Computed mutation notes: a three-helix-contact minibinder against a DUF1330 domain-containing protein

Target, DUF1330 domain-containing protein from Verrucomicrobiaceae: MSLTAGDTSEKEASTKALKTESAAEQPEQKVQAKKPAYVIFTREKTLDQAELETYWKMVGASLEGHPMKVLSGYGPHEVLEGDKTEGVVIAEFPSMEAAKAWYDSPAYRAAREHRFKGAVYRGILVEATPAPQ
Binder, starting design, 93 residues: SFAKKVFNLSLEELLKFFDEMLEDVKELKKEYKKTGSPEIEAILQRIESLMYGLLIYLGQLSHSHYKDDPEKQKLIEELMKRLNKIMAIFEEN

The site combined several surfaces of the target: a helix carrying Glu53, Trp56, Lys57, Gly60 and Ala61; the loop from Glu64 to Met68; strand residues Arg43, Lys69, Val70 and Val89; and Tyr74. The starting binder also touched a stretch near the target's N-terminus, from Ser14 to Ser22. Its third helix supplied most of the contacts, with helix 1 and helix 2 adding the rest. Both the structures and the changes in binding were computed; nothing here was measured. Each mutant was compared with the working design, meaning the best design up to that point.

1. F2L, in helix 1 of the binder. Against the working design, the mutant was predicted to be equivalent, and the mutation was not kept. Phe2 had packed against target Ser14, Ala17 and Leu18, and its backbone had hydrogen-bonded to target Glu21. Leu2 held none of these steadily, and binder Met21 and Asp24 lost Thr15 of the target. Losing so much at no predicted cost suggests that these contacts contributed little.

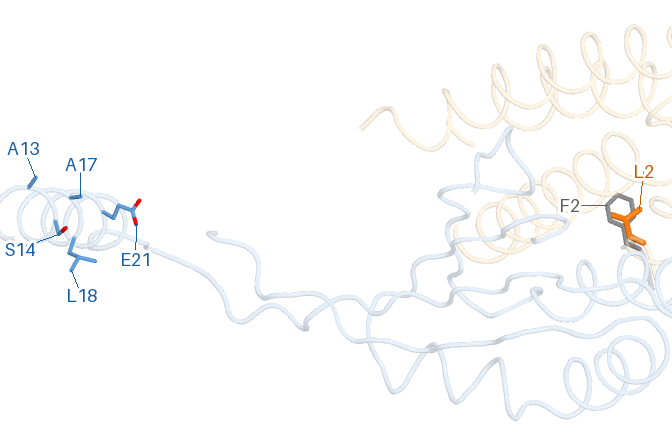
Close-up of F2L, with the old side chain in gray, the new one in orange and target residues Ser14, Ala17, Leu18 and Glu21 among those in blue. Throughout, dashed lines are the polar contacts of just the one model drawn; the description keeps to bonds found in a majority of the models.

2. E20I, in helix 2 of the binder. The verdict for this mutant was an equivalent binder, as predicted, so Glu20 stayed. Neither the charged glutamate nor the greasy isoleucine touched the target steadily. Binder Met21 and Asp24 stopped packing on target Thr15, again without a predicted penalty. A side chain with no partner on the target probably has little direct influence on binding.

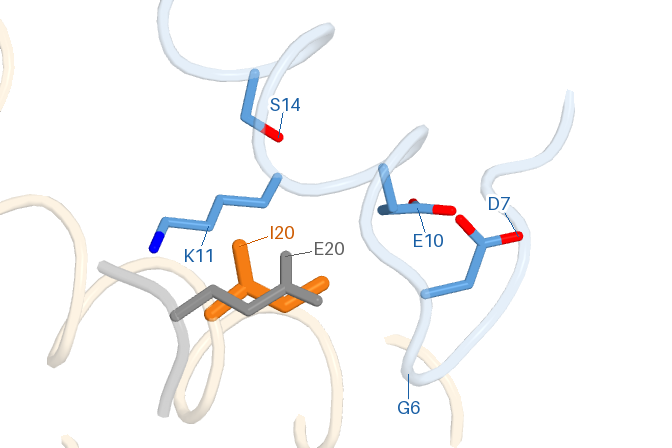
Close-up of E20I, with nearby target residues Asp7, Glu10, Lys11 and Ser14 drawn.

3. E20D, at the same helix 2 position. The mutant was predicted to keep the affinity of the working design, which stayed as it was. Aspartate carries the same negative charge as glutamate on a shorter side chain, and neither residue made a steady contact with the target. The rest of the interface was also unchanged, in keeping with the small size of the swap.

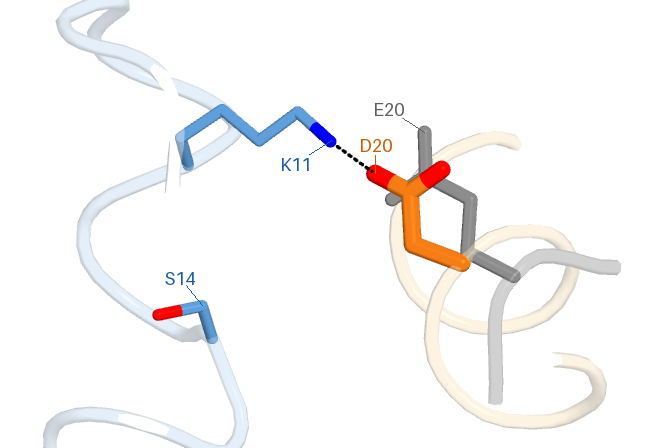
Close-up of E20D, with target residues Lys11 and Ser14 drawn.

4. F2I + E20Q, in helices 1 and 2 of the binder. The pair was evaluated for its effect on binding, and the predicted call was neutral; neither mutation was carried forward. Ile2 lost the contacts of Phe2 with target Ser14, Ala17, Leu18 and Glu21, while residue 20 remained without a partner. Binder His63 gained a hydrogen bond to the backbone of target Glu86, but Met21 and Asp24 lost Thr15. The contacts do not show whether these changes offset each other or simply mattered little.

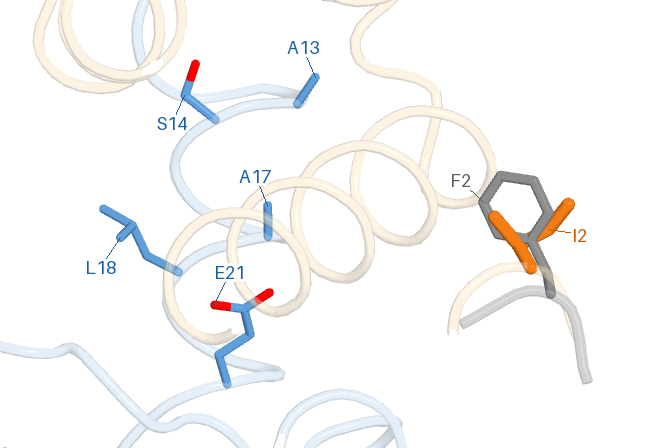
Close-up of F2I from the double mutant, with target residues Ser14, Ala17, Leu18 and Glu21 among those drawn.

5. F2M + D24N, in helices 1 and 2 of the binder. The effect on target engagement was predicted to be nil, and the working design stood. Met2 kept no steady contact. Asp24 had hydrogen-bonded to and packed against target Thr15; Asn24 made only faint contact with Met1, Ser2 and Leu3 at the target's N-terminus. The pose shifted, and binder Arg46 lost its salt bridge with target Glu21. That this cost nothing in the prediction suggests the N-terminal stretch was a weak anchor.

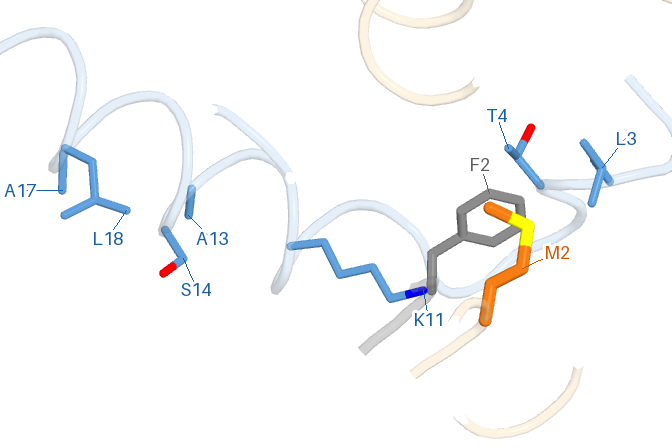
Close-up of F2M from the double mutant, with target residues Leu3, Ser14, Ala17 and Leu18 among those drawn.

6. D24N, in helix 2 of the binder, this time alone. After this mutation the binder was expected to bind as before, and Asp24 was retained. Asn24 lost both the hydrogen bond to target Thr15 and the packing against it, and Met21 let go of the same threonine. Asparagine is close to aspartate in size but lacks its charge. The neutral result suggests that neither that charge nor the Thr15 contact was important here.

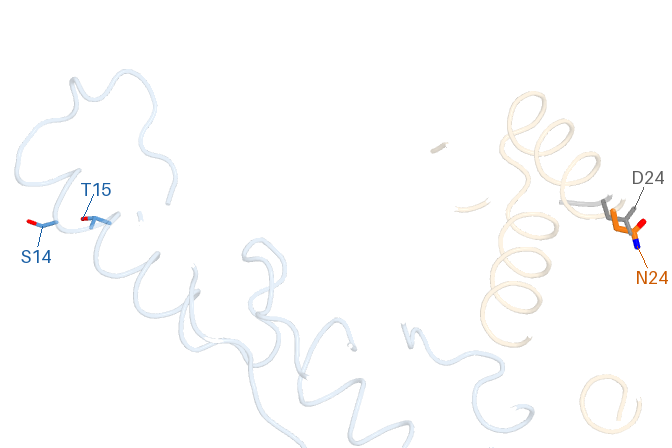
Close-up of D24N, with target residues Ser14 and Thr15 drawn.

7. Q45F + L50I, both in helix 3 of the binder. Against the working design, this mutant was predicted to be stronger, and both mutations were carried forward. Gln45 had touched nothing steadily; Phe45 packed on target Gly65, His66 and Pro67. Leu50 had also been idle, whereas Ile50 packed on target Glu64. Binder Ser49 moved its hydrogen bond from the backbone of His66 to that of Gly65. A large aromatic ring probably covers this loop better than glutamine does, but the pair alone could not divide the credit.

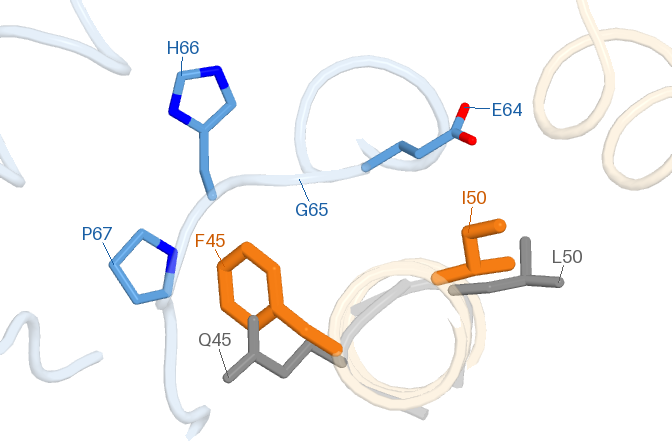
Close-up of Q45F and L50I, with target residues Glu64, Gly65, His66 and Pro67 drawn.

8. H65K, near the end of helix 3 of the binder. The verdict was a much improved binder, by prediction, and Lys65 joined the working design. His65 had hydrogen-bonded to target Glu53 and packed against it. Lys65 formed a salt bridge with Glu53 and also packed on target Trp56. A likely reason is charge: lysine is reliably positive, while histidine is mostly neutral near neutral pH. The pose shifted too, so part of the gain may have come from elsewhere.

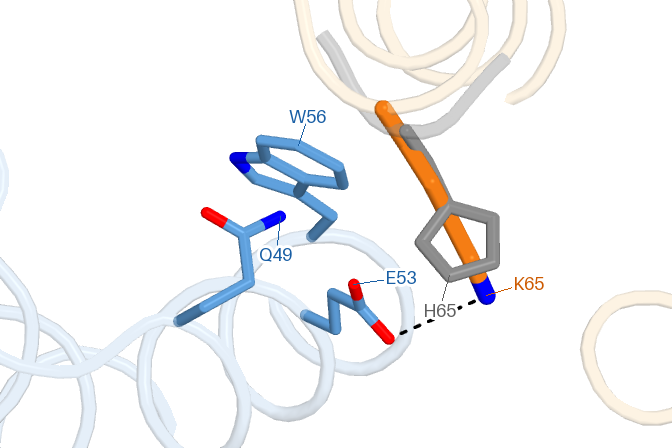
Close-up of H65K, with target residues Gln49, Glu53 and Trp56 drawn.

9. A3V + L61M, in helices 1 and 3 of the binder. The mutant was predicted to lose affinity for the target, and neither mutation was kept. Both new side chains held the old contacts: Val3 with target Ala61 and Glu64, Met61 with target Trp56. The losses lay elsewhere, after a shift in pose. Ser49 dropped its hydrogen bond to the backbone of Leu63, Ile56 left Val89, and Ser64 lost Arg43. The altered side chains may have fitted less well, but the contacts do not say which was responsible.

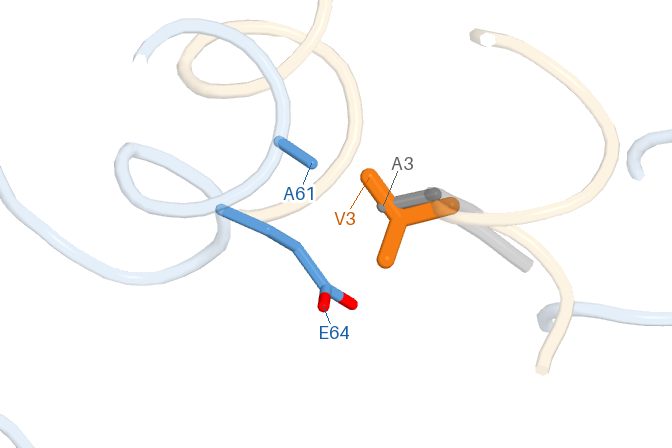
Close-up of A3V from the double mutant, the old binder laid onto the new pose, with target residues Ala61 and Glu64 drawn.

10. S49A, in the middle of helix 3 of the binder. The mutation was evaluated for its effect on binding, and the predicted call was strongly unfavorable; Ser49 stayed. Serine had hydrogen-bonded to the backbone of target Leu63 and Gly65 while packing on Glu64. Ala49 still packed on Leu63 and Glu64, but its side chain cannot form hydrogen bonds. The lost polar contacts are the likeliest cause, although the pose also shifted and binder Ala3 came away from Glu64.

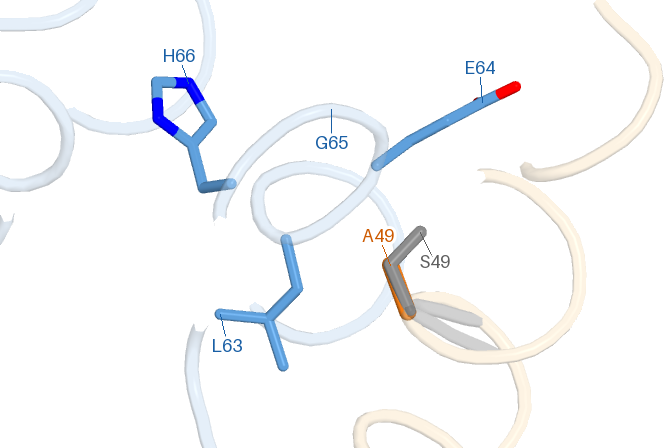
Close-up of S49A, the old binder laid onto the new pose, with target residues Leu63, Glu64, Gly65 and His66 drawn.

11. F7V + Y57E, in helices 1 and 3 of the binder. Target engagement was predicted to be far poorer than in the working design, which was left unchanged. Phe7 had packed on target Lys57, Gly60 and Ala61; Val7 reached none of them steadily. Tyr57 had packed on Trp56 and Lys57; Glu57 kept only a slight touch on Trp56. Losing two aromatic side chains from one patch probably removed much of the packing there. The two mutations were not separated.

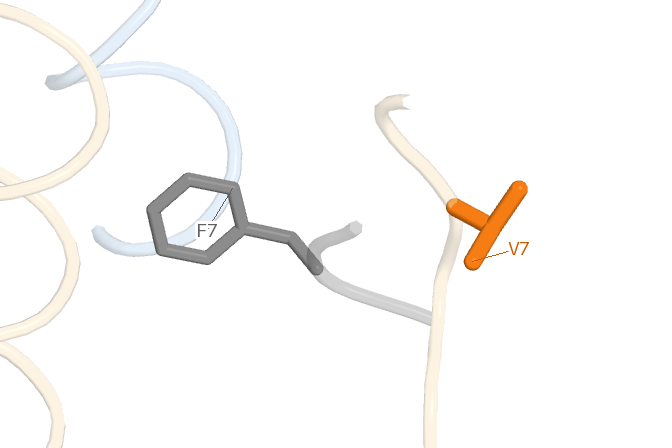
Close-up of F7V from the double mutant, the old binder laid onto the new pose, with no target residue close enough to be drawn.

12. I56L, in helix 3 of the binder. After this mutation the binder was predicted to bind more tightly, and Leu56 entered the working design. Ile56 had packed on target Val70 and Val89; Leu56 kept Val89 and exchanged Val70 for Val59. Ser49 lost its hydrogen bond to the backbone of Leu63 but kept the one to Gly65. Leucine and isoleucine are equally greasy and differ in branching, so a better fit among the valines is the plausible reason.

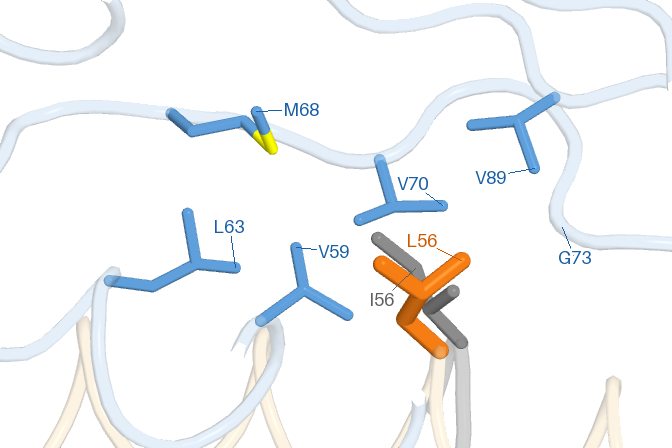
Close-up of I56L, with target residues Val59, Val70 and Val89 among those drawn.

13. F45Q, in helix 3 of the binder, returning the starting residue to this position. Against the working design, the mutant was predicted to be weaker, so Phe45 stayed. Gln45 lost the packing on target Gly65, His66 and Pro67. The pose shifted, and new polar contacts appeared: Arg46 with target Glu21 and Gln60 with target Trp56. They evidently did not compensate. This single change supports a real share for Phe45 in the earlier gain made with Ile50.

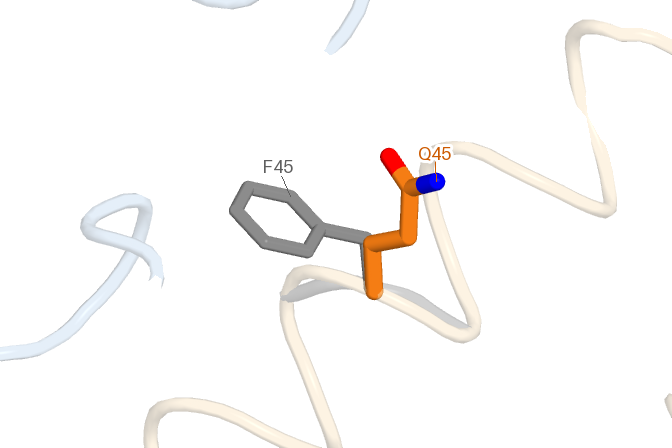
Close-up of F45Q, the old binder laid onto the new pose, with no target residue close enough to be drawn.

14. A88K, in helix 4 of the binder. The verdict was an equivalent binder, again by prediction, and Ala88 was kept. Neither the small alanine nor the long, positively charged lysine made a steady contact with the target. The pose shifted somewhat, yet no listed contact was gained or lost. Position 88 appears to lie too far from the target to matter directly.

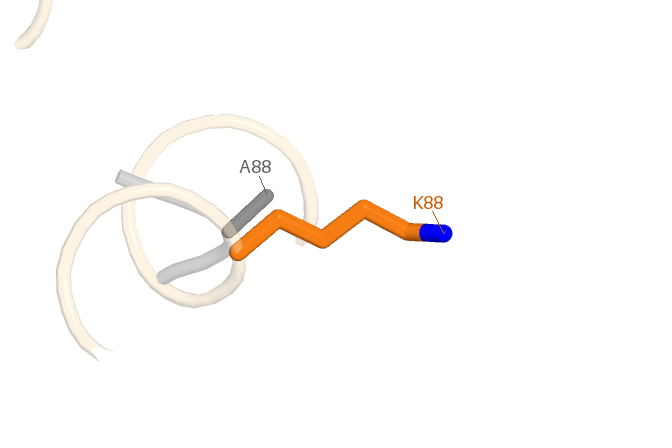
Close-up of A88K, with no target residue close enough to be drawn.

15. H63N, toward the end of helix 3 of the binder. The mutant was predicted to keep the affinity of the working design, and His63 remained. His63 had packed on target Tyr74. Asn63 kept that contact and added hydrogen bonds to Arg43 and to the backbone of Glu86. Binder Gln60 also gained hydrogen bonds to Trp56 and Tyr74, while Ser64 lost its bond to Arg43. The contacts alone would have suggested a gain, and they do not explain why none was predicted.

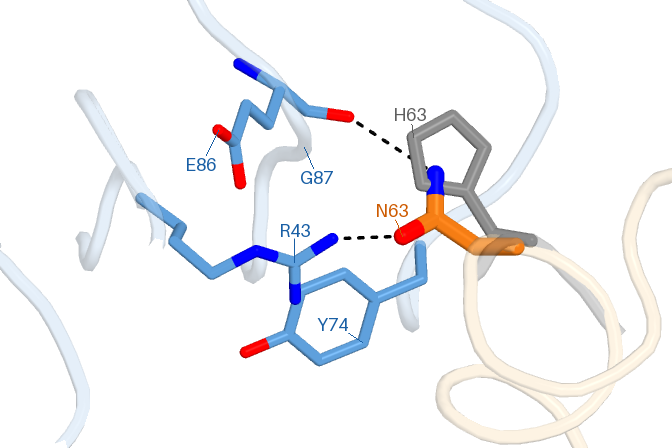
Close-up of H63N, the old binder laid onto the new pose, with target residues Arg43, Tyr74, Glu86 and Gly87 drawn.

16. I50R, in helix 3 of the binder. The mutation was evaluated for its effect on binding, and the predicted call was strongly unfavorable; Ile50 stayed. Arg50 formed a salt bridge with target Glu64 and packed on Gly60 and Ala61. Meanwhile Arg46 lost its own salt bridge with Glu64, and Ser49 lost its hydrogen bond to the backbone of Gly65. The new charge pair probably replaced an existing one instead of adding to it.

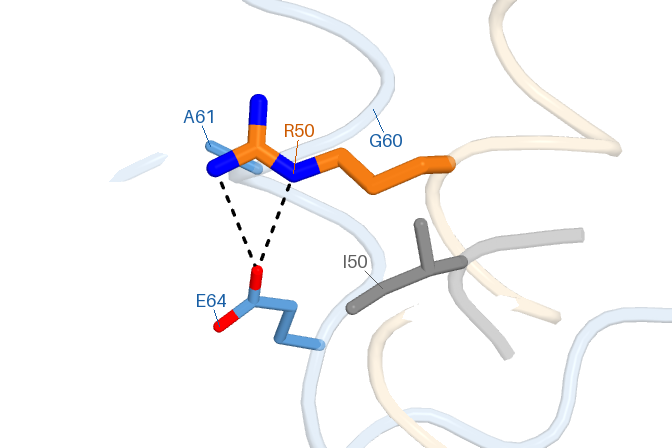
Close-up of I50R, with target residues Gly60, Ala61 and Glu64 drawn.

17. H63N + F90L, in helices 3 and 4 of the binder. The effect on target engagement was predicted to be comparable to the working design, and neither mutation was kept. Asn63 again held Tyr74 and hydrogen-bonded to target Arg43 and the backbone of Glu86, while Ser64 again lost Arg43. Leu56 also left Val59. Residue 90 had no steady contact as phenylalanine or as leucine. One hydrogen bond to Arg43 may simply have taken the place of another.

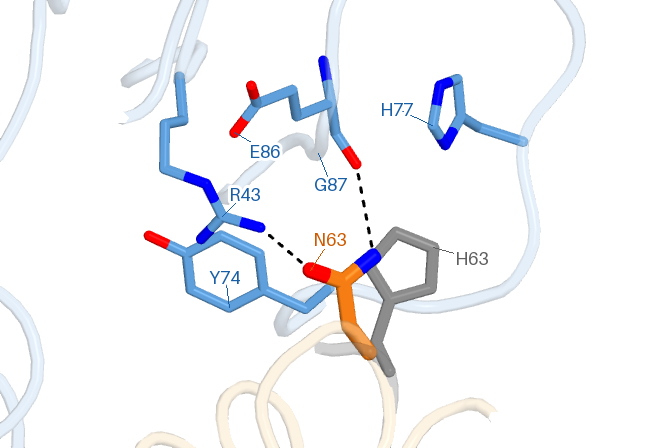
Close-up of H63N from the double mutant, with target residues Arg43, Tyr74, His77, Glu86 and Gly87 drawn.

18. Y52L, in helix 3 of the binder. After this mutation the binder was predicted to bind far more loosely, and Tyr52 stayed. Tyr52 had packed on target Met68, Lys69 and Val70. Leu52 kept Met68 and Val70 and picked up Leu63, but lost Lys69. The pose shifted, Leu55 came off Val70, and Leu56 left both Val59 and Val89. Leucine is smaller and not aromatic, so it probably could not fill the space that tyrosine had occupied.

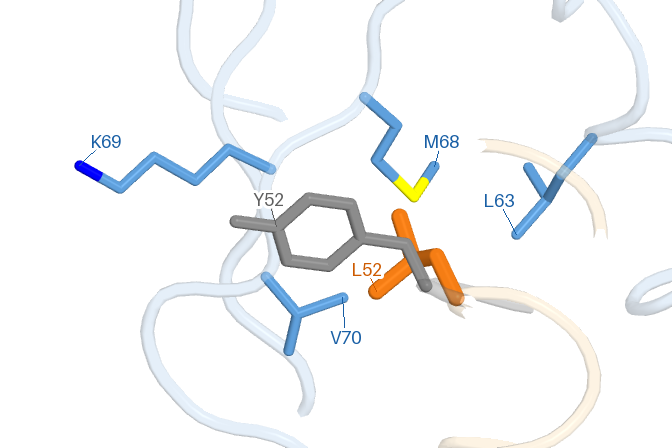
Close-up of Y52L, with target residues Leu63, Met68, Lys69 and Val70 drawn.

19. F7I + Y57F, in helices 1 and 3 of the binder. Against the working design, this mutant was predicted to be much weaker, and both original residues stayed. Ile7 kept target Lys57 but lost Gly60 and Ala61. Phe57 kept Trp56 but lost Lys57. Ala3 and Leu56 also lost contacts as the pose shifted. The loss of the ring at position 7 is a plausible contributor, since position 57 remained aromatic, but the pair does not isolate it.

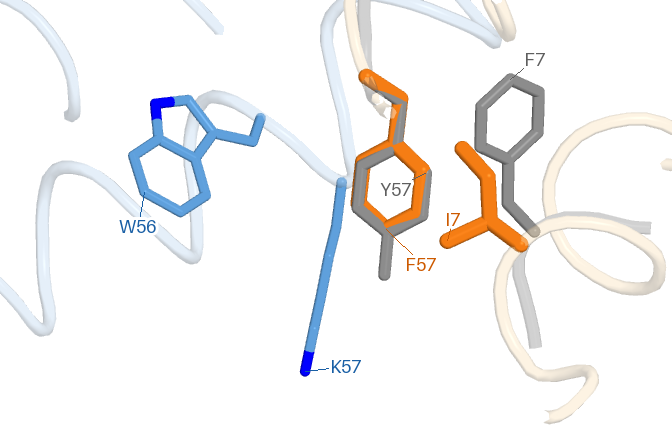
Close-up of F7I and Y57F, the old binder laid onto the new pose, with target residues Trp56 and Lys57 drawn.

The best design overall was the working design left after I56L, predicted to be far stronger than the start. It carried Q45F, L50I, I56L and H65K.

Final binder: SFAKKVFNLSLEELLKFFDEMLEDVKELKKEYKKTGSPEIEAILFRIESIMYGLLLYLGQLSHSKYKDDPEKQKLIEELMKRLNKIMAIFEEN

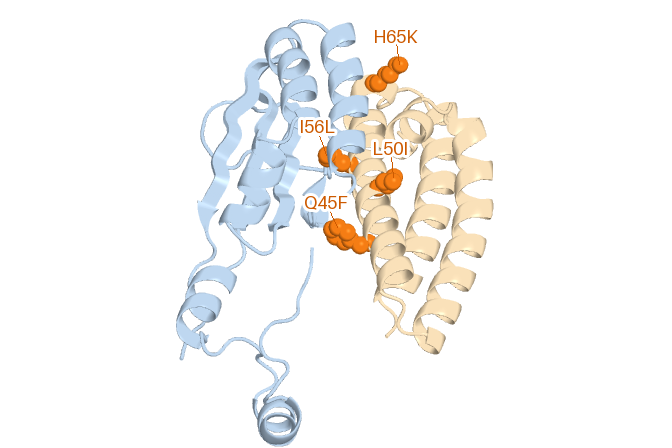
The whole final complex, with the target in pale blue, the binder in pale orange and the side chains that differ from the start shown as orange spheres.

What this target wants from a binder, as far as the predictions go, is a third helix that matches each part of the site in turn. At the Gly65 to Pro67 loop, they favor an aromatic residue at position 45 over glutamine. Beside it, Ser49 should keep its small polar side chain for the loop backbone, and position 50 should stay greasy: arginine was poor there, although isoleucine was never compared with leucine on its own. Position 52 calls for tyrosine over leucine against Met68, Lys69 and Val70, and position 56 for leucine over isoleucine among the valines.

At the far end of the helix, a positive charge at position 65 suits target Glu53, with Trp56 alongside. Phe7 and Tyr57 are best kept together around Trp56, Lys57 and Gly60, since both double mutants there were predicted to be much weaker, though neither position was tested alone. Ala3 and Leu61 also look worth keeping, with the same doubt.

Positions 2, 20, 24, 63, 88 and 90 tolerated every mutation tried, so they offer room for change but no demonstrated route to tighter binding. The predictions advise against relying on the target's N-terminal stretch, or adding a charge near Glu64 where Arg46 already pairs with it. They also caution against counting contacts: H63N added hydrogen bonds without any predicted gain.